# Design review: a nanobody against a MoaD/ThiS family protein

The target is a MoaD/ThiS family protein from a Desulfurococcaceae archaeon.

Target sequence: MVRVIYAGALRELAGVAEDVLRLPGGEVGLGELLRRLVVLRPGLALAERVSPMIWVFVNGRQVLPTDSVRVRDGDTVLLMPPLYEGG

Starting nanobody, numbered sequentially along the chain: QVQLQESGGGLVQAGGSLRLSCAASGRGYIVPSMGWYRQAPGKERELVATINSEGFTLYADSVRGRFTIARDNAKNTVYLQMNSLNPEDTAVYYCNALAEDKYTKELTDYWGQGTQVTVSS

Predicted starting complex, target first:
Amino acid sequence: MVRVIYAGALRELAGVAEDVLRLPGGEVGLGELLRRLVVLRPGLALAERVSPMIWVFVNGRQVLPTDSVRVRDGDTVLLMPPLYEGG
Amino acid sequence: QVQLQESGGGLVQAGGSLRLSCAASGRGYIVPSMGWYRQAPGKERELVATINSEGFTLYADSVRGRFTIARDNAKNTVYLQMNSLNPEDTAVYYCNALAEDKYTKELTDYWGQGTQVTVSS
């Protein structure tokens, strides 16, 4: 199973703290996964309003959100905004 | 436990239209997201369009304005209206559904067997 965790303001935008997905094909591109999560949790489309950048971690390692990054059964994907800066 | 049944593919001349449909059946699940992907020979499978149960949609740039995804929540059926087809749209089109177990809330990814769409020039 793949666990997706929404941190900070993303938790409120998603409406849930996490999603647990079973991927029978064994893996998925990170870019595709993120696009599918936005459809599943439309509030995530508003993430640009809370930050110009959303950090993505796979198993604790920060990665670029591209399809060259593979997400496999057993992986944890963390989505979080960087540190908030006041105005 | 969720089964996907696709229909509507076939051969069509450039400029023509096709309408694909896919029904999801099964008990103990809700289906928050459904969509269509396609795979042309020698290429990786790519997203075409997705829609959630509230009507939020996402389209690939290559099909925006030509394809329309719609959903009948009562039947758990998704439709893809494909207009202004060109030969580059030739591919096997796969139905996708993300199904949520009503008790565990875990999401499982389901795929249809695929339906061929061929656009002749």

All structures and binding outcomes here are computed predictions, not experimental measurements.

1. S33Q+F56Y+L107I outperforms the starting design in silico, and all three edits carry forward. In CDR1, Gln33 reaches further than serine, resting against the target's Val39 and hydrogen bonding to its Leu40 backbone. CDR2's Tyr56 still covers target Val38, Val39 and Pro42. CDR3's Ile107 keeps the backbone hydrogen bonds to target Val20 and Arg22, while its side chain shifts from Asp19 and Leu21 to Leu40. No single edit can be credited.

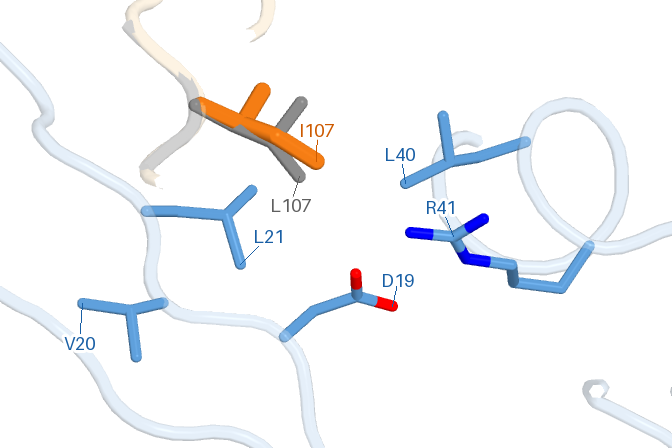
L107I near target Asp19, Leu21 and Leu40, with the old side chain gray, the new one orange and target residues blue. Dashes in these pictures mark polar contacts in a single prediction; the text goes by what most predictions agree on, which may be fewer bonds.

2. L58K+D109Q is strongly disfavored by the calculation against the best design so far, with no reliable bound structure. The binder's Leu58 lay against target Arg35 and Val39, and its Asp109 formed a salt bridge with target Arg36. Adding a positive charge and removing a negative one plausibly suits this arginine-rich surface poorly.

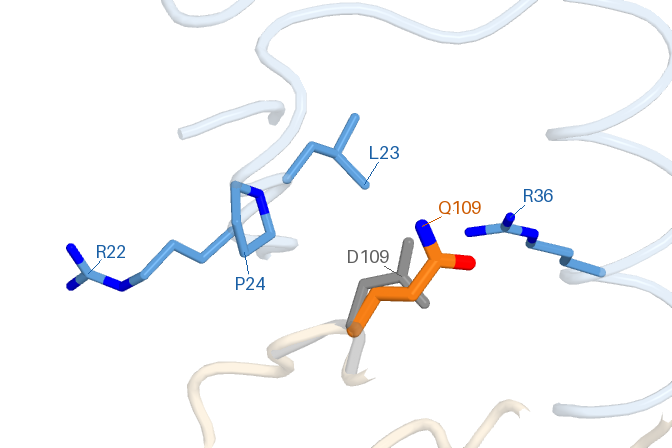
D109Q, overlaid on the earlier design's pose, near target Arg22 and Arg36.

3. N52Q+L98V is much less likely to bind, by the model, which cannot place it with confidence. In CDR2, Asn52 hydrogen bonded to the target's Val39 backbone, and a longer amide may overshoot that partner. CDR3's Leu98 only grazed target Arg36.

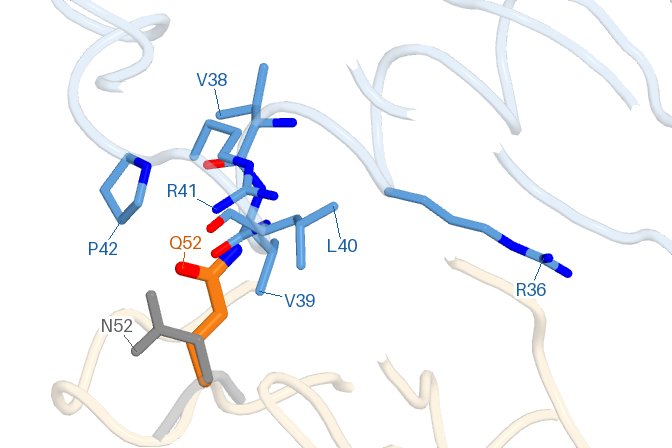
N52Q, overlaid on the earlier design's pose, near target Val39 and Leu40.

4. Y56R+D109N is a far poorer predicted binder and has no dependable pose. The binder loses both an aromatic cover for target Val38, Val39 and Pro42 and the charge that paired with target Arg36. Either loss could be responsible.

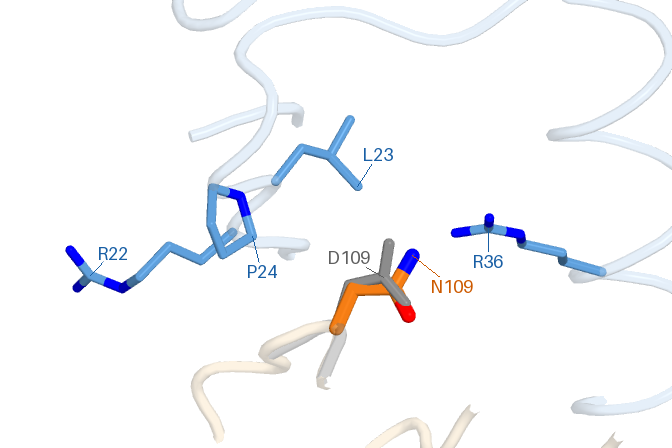
D109N, overlaid on the earlier design's pose, near target Arg22 and Arg36.

5. L98Q+E100Y is expected to reduce affinity sharply, and its placement is uncertain. Neither CDR3 residue had a firm hold on the target, so the old contacts do not explain this. Altered loop shape or lost negative charge might.

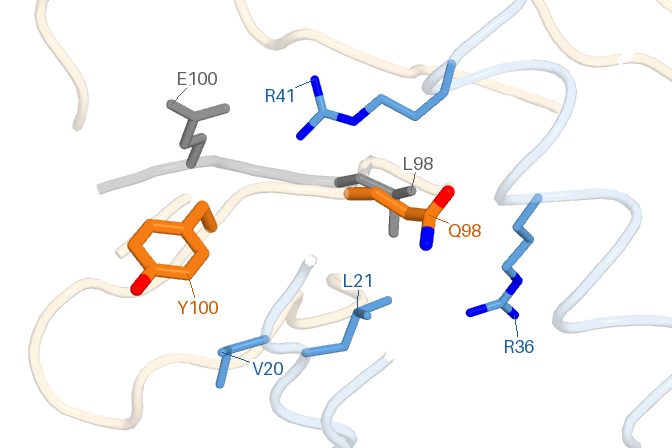
L98Q+E100Y, overlaid on the earlier design's pose, near target Leu21, Arg36 and Arg41.

6. I51V+T108N underperforms badly in silico. CDR2's Val51 brushes target Val39 as isoleucine did. CDR3's Asn108 stays against target Arg22 but leaves Pro24, which the binder's Asp109 picks up. These changes are small for such a drop, though β-branched threonine may better support the extended CDR3 backbone.

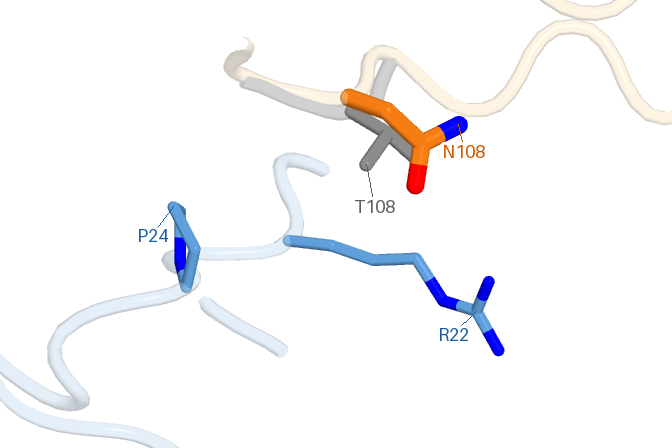
T108N beside target Arg22 and Pro24.

7. K102R+E106I is favored by the calculation and becomes the best design so far. In CDR3, Arg102 makes no lasting target contact, like the lysine before it. Ile106 gives up glutamate's salt bridge to target Arg22 and its contact with Val20, and lies against Met1 and Arg22. That salt bridge appears dispensable, perhaps because nonpolar packing serves well here.

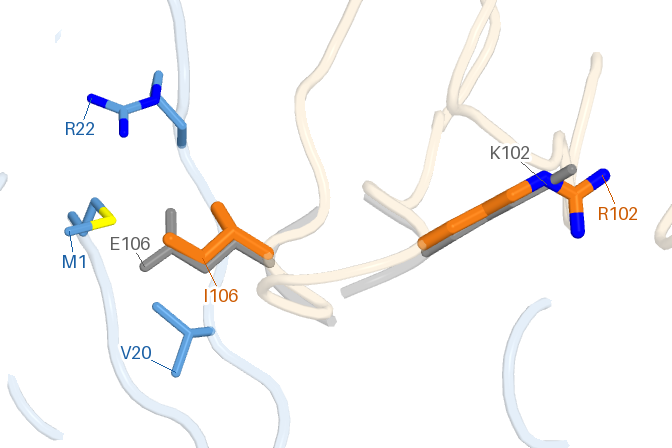
E106I+K102R, shown with target Met1, Val20 and Arg22.

8. With P32V+L58Q, the model finds binding less likely. CDR1's Val32 keeps proline's contact with target Leu40, while CDR2's Gln58 touches target Val39 but no longer Arg35. A polar amide may fit this nonpolar spot less well, or CDR1 may miss proline's rigidity.

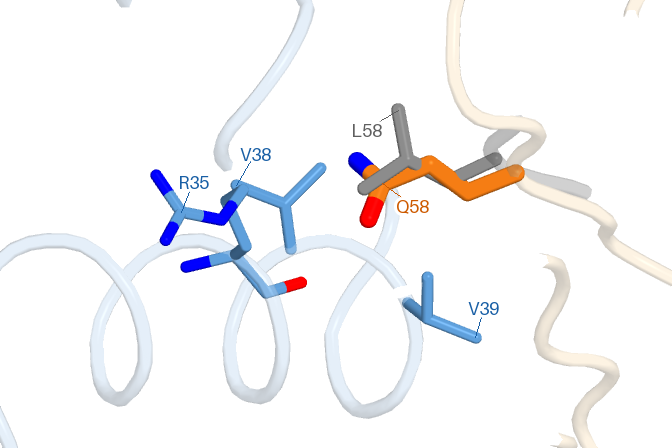
L58Q near target Arg35, Val38 and Val39.

9. The calculation heavily disfavors Q33R+N52W+L58V and settles on no convincing complex. All three original binder residues touched target Val39, and Gln33 and Asn52 also hydrogen bonded to the target backbone. Bulky arginine and tryptophan probably crowd this site.

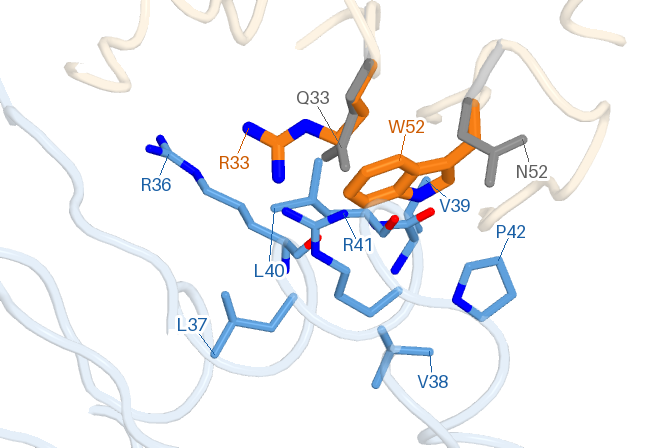
N52W+Q33R, overlaid on the earlier design's pose, near target Arg36, Val39 and Leu40.

10. I107Y+T108D is a poorer predicted binder. The binder's Tyr107 adds packing on target Leu21 and a hydrogen bond to Arg41, and its Asp108 forms a salt bridge with target Arg22. However, the binder's Asp109 loses its backbone hydrogen bond to Arg22. Intact backbone pairing may matter more than the new side-chain contacts.

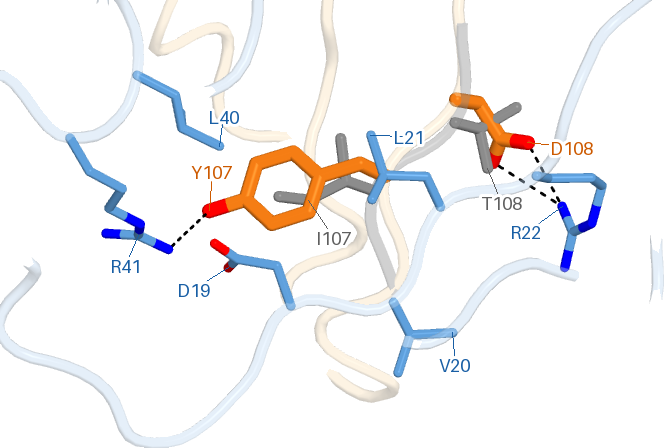
I107Y+T108D near target Leu21, Arg22, Leu40 and Arg41.

11. N52L+I107M falls far behind in silico, without a trustworthy pose. Leucine cannot make the binder's Asn52 hydrogen bond to target Val39. Flexible methionine may also hold CDR3 against target Val20 and Arg22 less firmly than isoleucine.

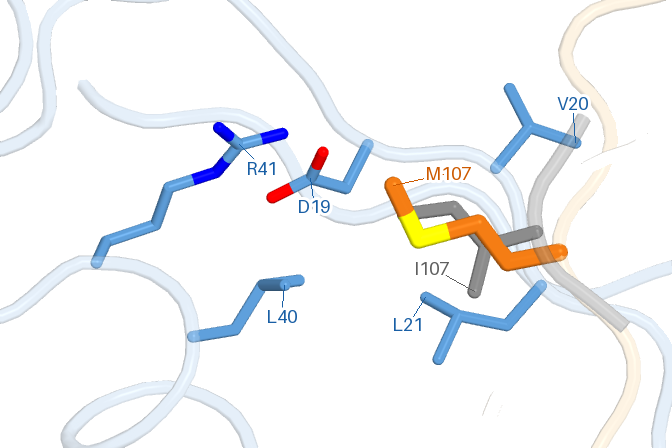
I107M near target Val20, Leu21 and Leu40.

12. Q33E+L58I+I106Y is expected to reduce affinity greatly. The binder's Glu33 keeps the hydrogen bond to the target's Leu40 backbone and adds contact with Arg36. Its Ile58 retains leucine's partners, and its Tyr106 trades target Arg22 for Val20. With so much preserved, the contacts offer no clear explanation.

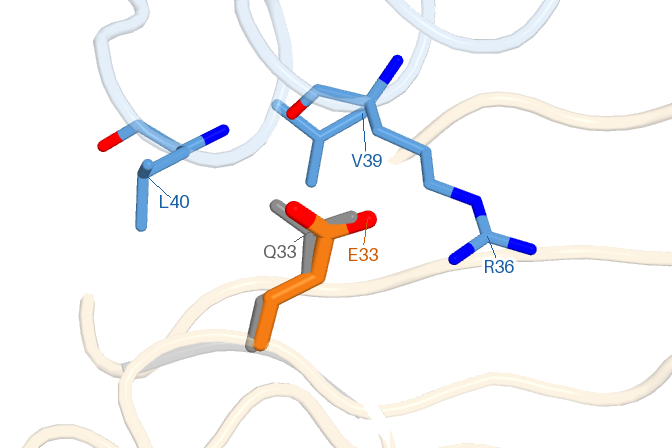
Q33E near target Arg36, Val39 and Leu40.

13. T50P+I106T is disfavored by the calculation. In CDR2, Pro50 sits against target Val39 as threonine did, and the binder's Gln33 moves its hydrogen bond from the backbone of target Leu40 to that of Arg36. In CDR3, the smaller, more polar Thr106 touches target Val20 and Arg22 but loses Met1, a possible source of the decline.

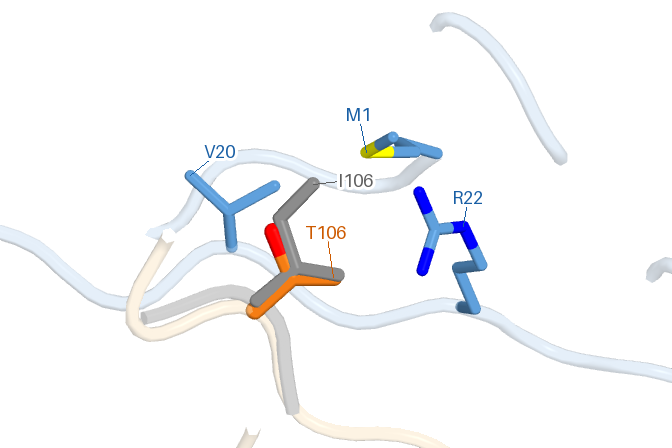
I106T near target Met1, Val20 and Arg22.

14. T50P+D109E is a better predicted binder, and both edits are kept. The binder's Glu109 preserves the salt bridge to target Arg36 and the backbone bond to Arg22, and its longer side chain also lies along Leu23 and Pro24. Binder residues Tyr37 and Asn96 gain contact with Arg36, and Gln33 shifts as in candidate 13. Since both candidates carry Pro50, the difference points to glutamate at 109, retained isoleucine at 106, or both.

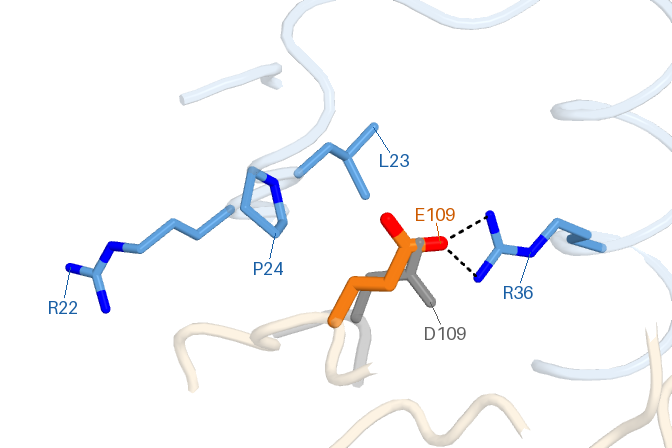
D109E among target Arg22, Leu23, Pro24 and Arg36.

15. By the model, N52I+L58G+E100M is far less likely to bind than the new best design so far, and no credible pose emerges. The binder loses Asn52's hydrogen bond and Leu58's packing, both at target Val39, which could be enough to unseat CDR2. Its Glu100 had no consistent partner.

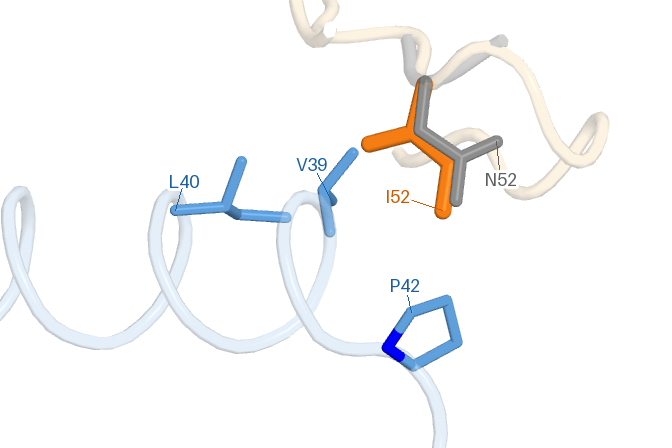
N52I, overlaid on the earlier design's pose, near target Val39, Leu40 and Pro42.

16. P50R+I106T+I107P underperforms severely in silico and cannot be placed reliably. Proline at binder position 107 lacks the backbone NH used in pairing with the target's Val20–Arg22 strand. Arg50 also brings bulk and charge to target Val39, while Thr106 offers less nonpolar surface to target Met1.

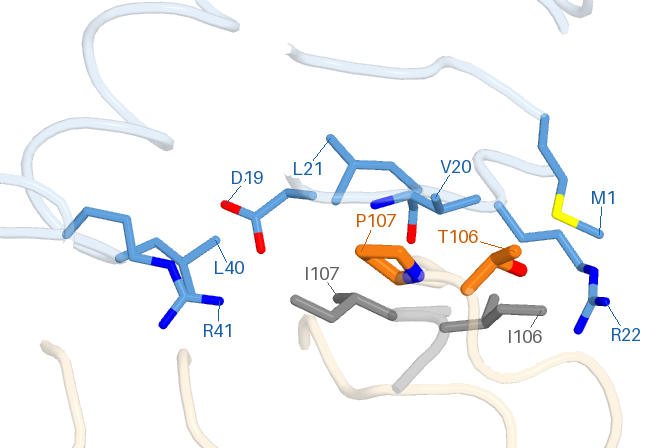
I107P+I106T, overlaid on the earlier design's pose, near target Met1, Val20 and Arg22.

17. I51V+T57P leaves predicted binding about the same and is not kept. Both CDR2 positions were marginal to target Val39. Pro57 drifts out of contact, and the binder's Tyr56 loses target Val38. The apparent tolerance of Val51 makes T108N the likelier problem in candidate 6, although the backgrounds differ.

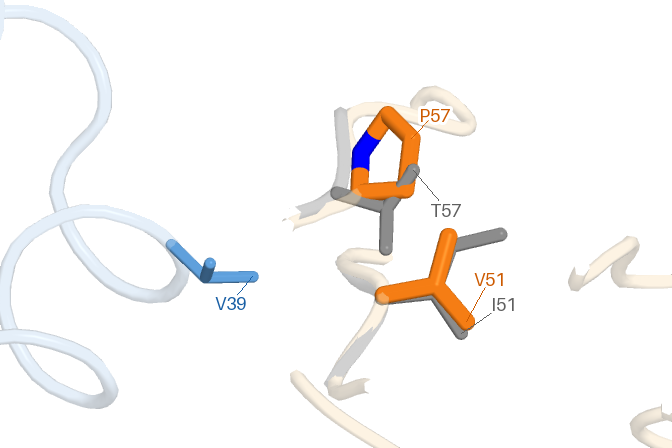
I51V+T57P beside target Val39.

18. The calculation rates P32A+Y56F+Y103R about level with the best design so far, which stays in place. The binder's Phe56 covers target Val38, Val39 and Pro42 just as tyrosine does, suggesting the hydroxyl adds little. Its Ala32 only skims target Leu40, and position 103 remains without a steady partner.

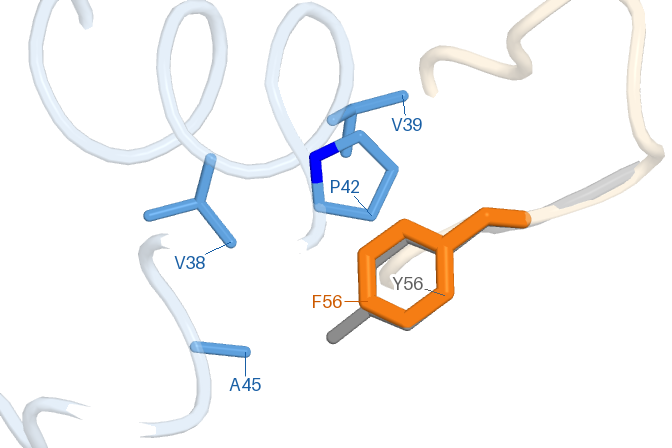
Y56F against target Val38, Val39 and Pro42.

19. Q33Y+L58V is expected to reduce affinity. The binder's Tyr33 lies against target Arg36 and Val39 but loses glutamine's hydrogen bond, and its shorter Val58 no longer reaches Val39. Binder Tyr37 also stops packing against Arg36, and Asn96 loses its hydrogen bond there, so both sites appear loosened.

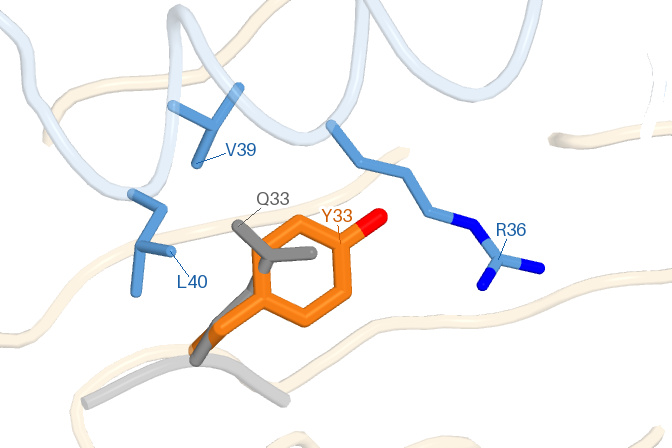
Q33Y near target Arg36, Val39 and Leu40.

Candidate 14 is the best design overall, carrying S33Q+T50P+F56Y+K102R+E106I+L107I+D109E. It is a far better predicted binder than the start, and its interface is modelled with confidence.

Final sequence: QVQLQESGGGLVQAGGSLRLSCAASGRGYIVPQMGWYRQAPGKERELVAPINSEGYTLYADSVRGRFTIARDNAKNTVYLQMNSLNPEDTAVYYCNALAEDRYTKIITEYWGQGTQVTVSS

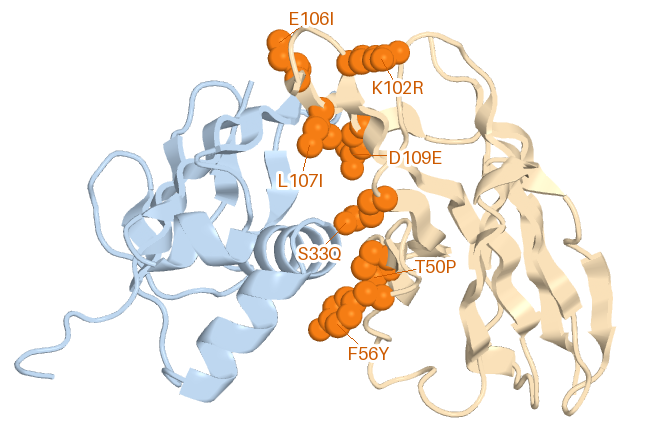
The final complex, with the target pale blue, the binder pale orange and side chains that differ from the start as orange spheres.

Every candidate combines edits, so preferences at single positions are inferences. Along the target's Val20–Arg22 strand, the predictions favor a CDR3 that pairs backbone to backbone through binder positions 107 and 109. They favor β-branched residues at 106–108: isoleucine toward target Met1, isoleucine toward Leu21 and Leu40, and threonine against Arg22. Binder position 109 is best acidic, with glutamate in the best design pairing with target Arg36. Binder Tyr37 and Asn96 also hydrogen bond to that arginine, and Tyr37 to target Glu32 as well.

Around the target's Val39, the predictions favor a close nonpolar fit with well-placed amides. On the binder, that means Gln33 and Asn52 for hydrogen bonds to the target backbone, a compact residue at 50, tyrosine or phenylalanine at 56, and leucine at 58. Binder positions 32, 51, 57, 102 and 103 look more forgiving.

The predictions argue against replacing the binder's Asn52 or Leu58, neutralizing position 109, or putting positively charged side chains around target Val39. They also disfavor edits that disturb the CDR3 backbone pairing, even when those edits add side-chain contacts.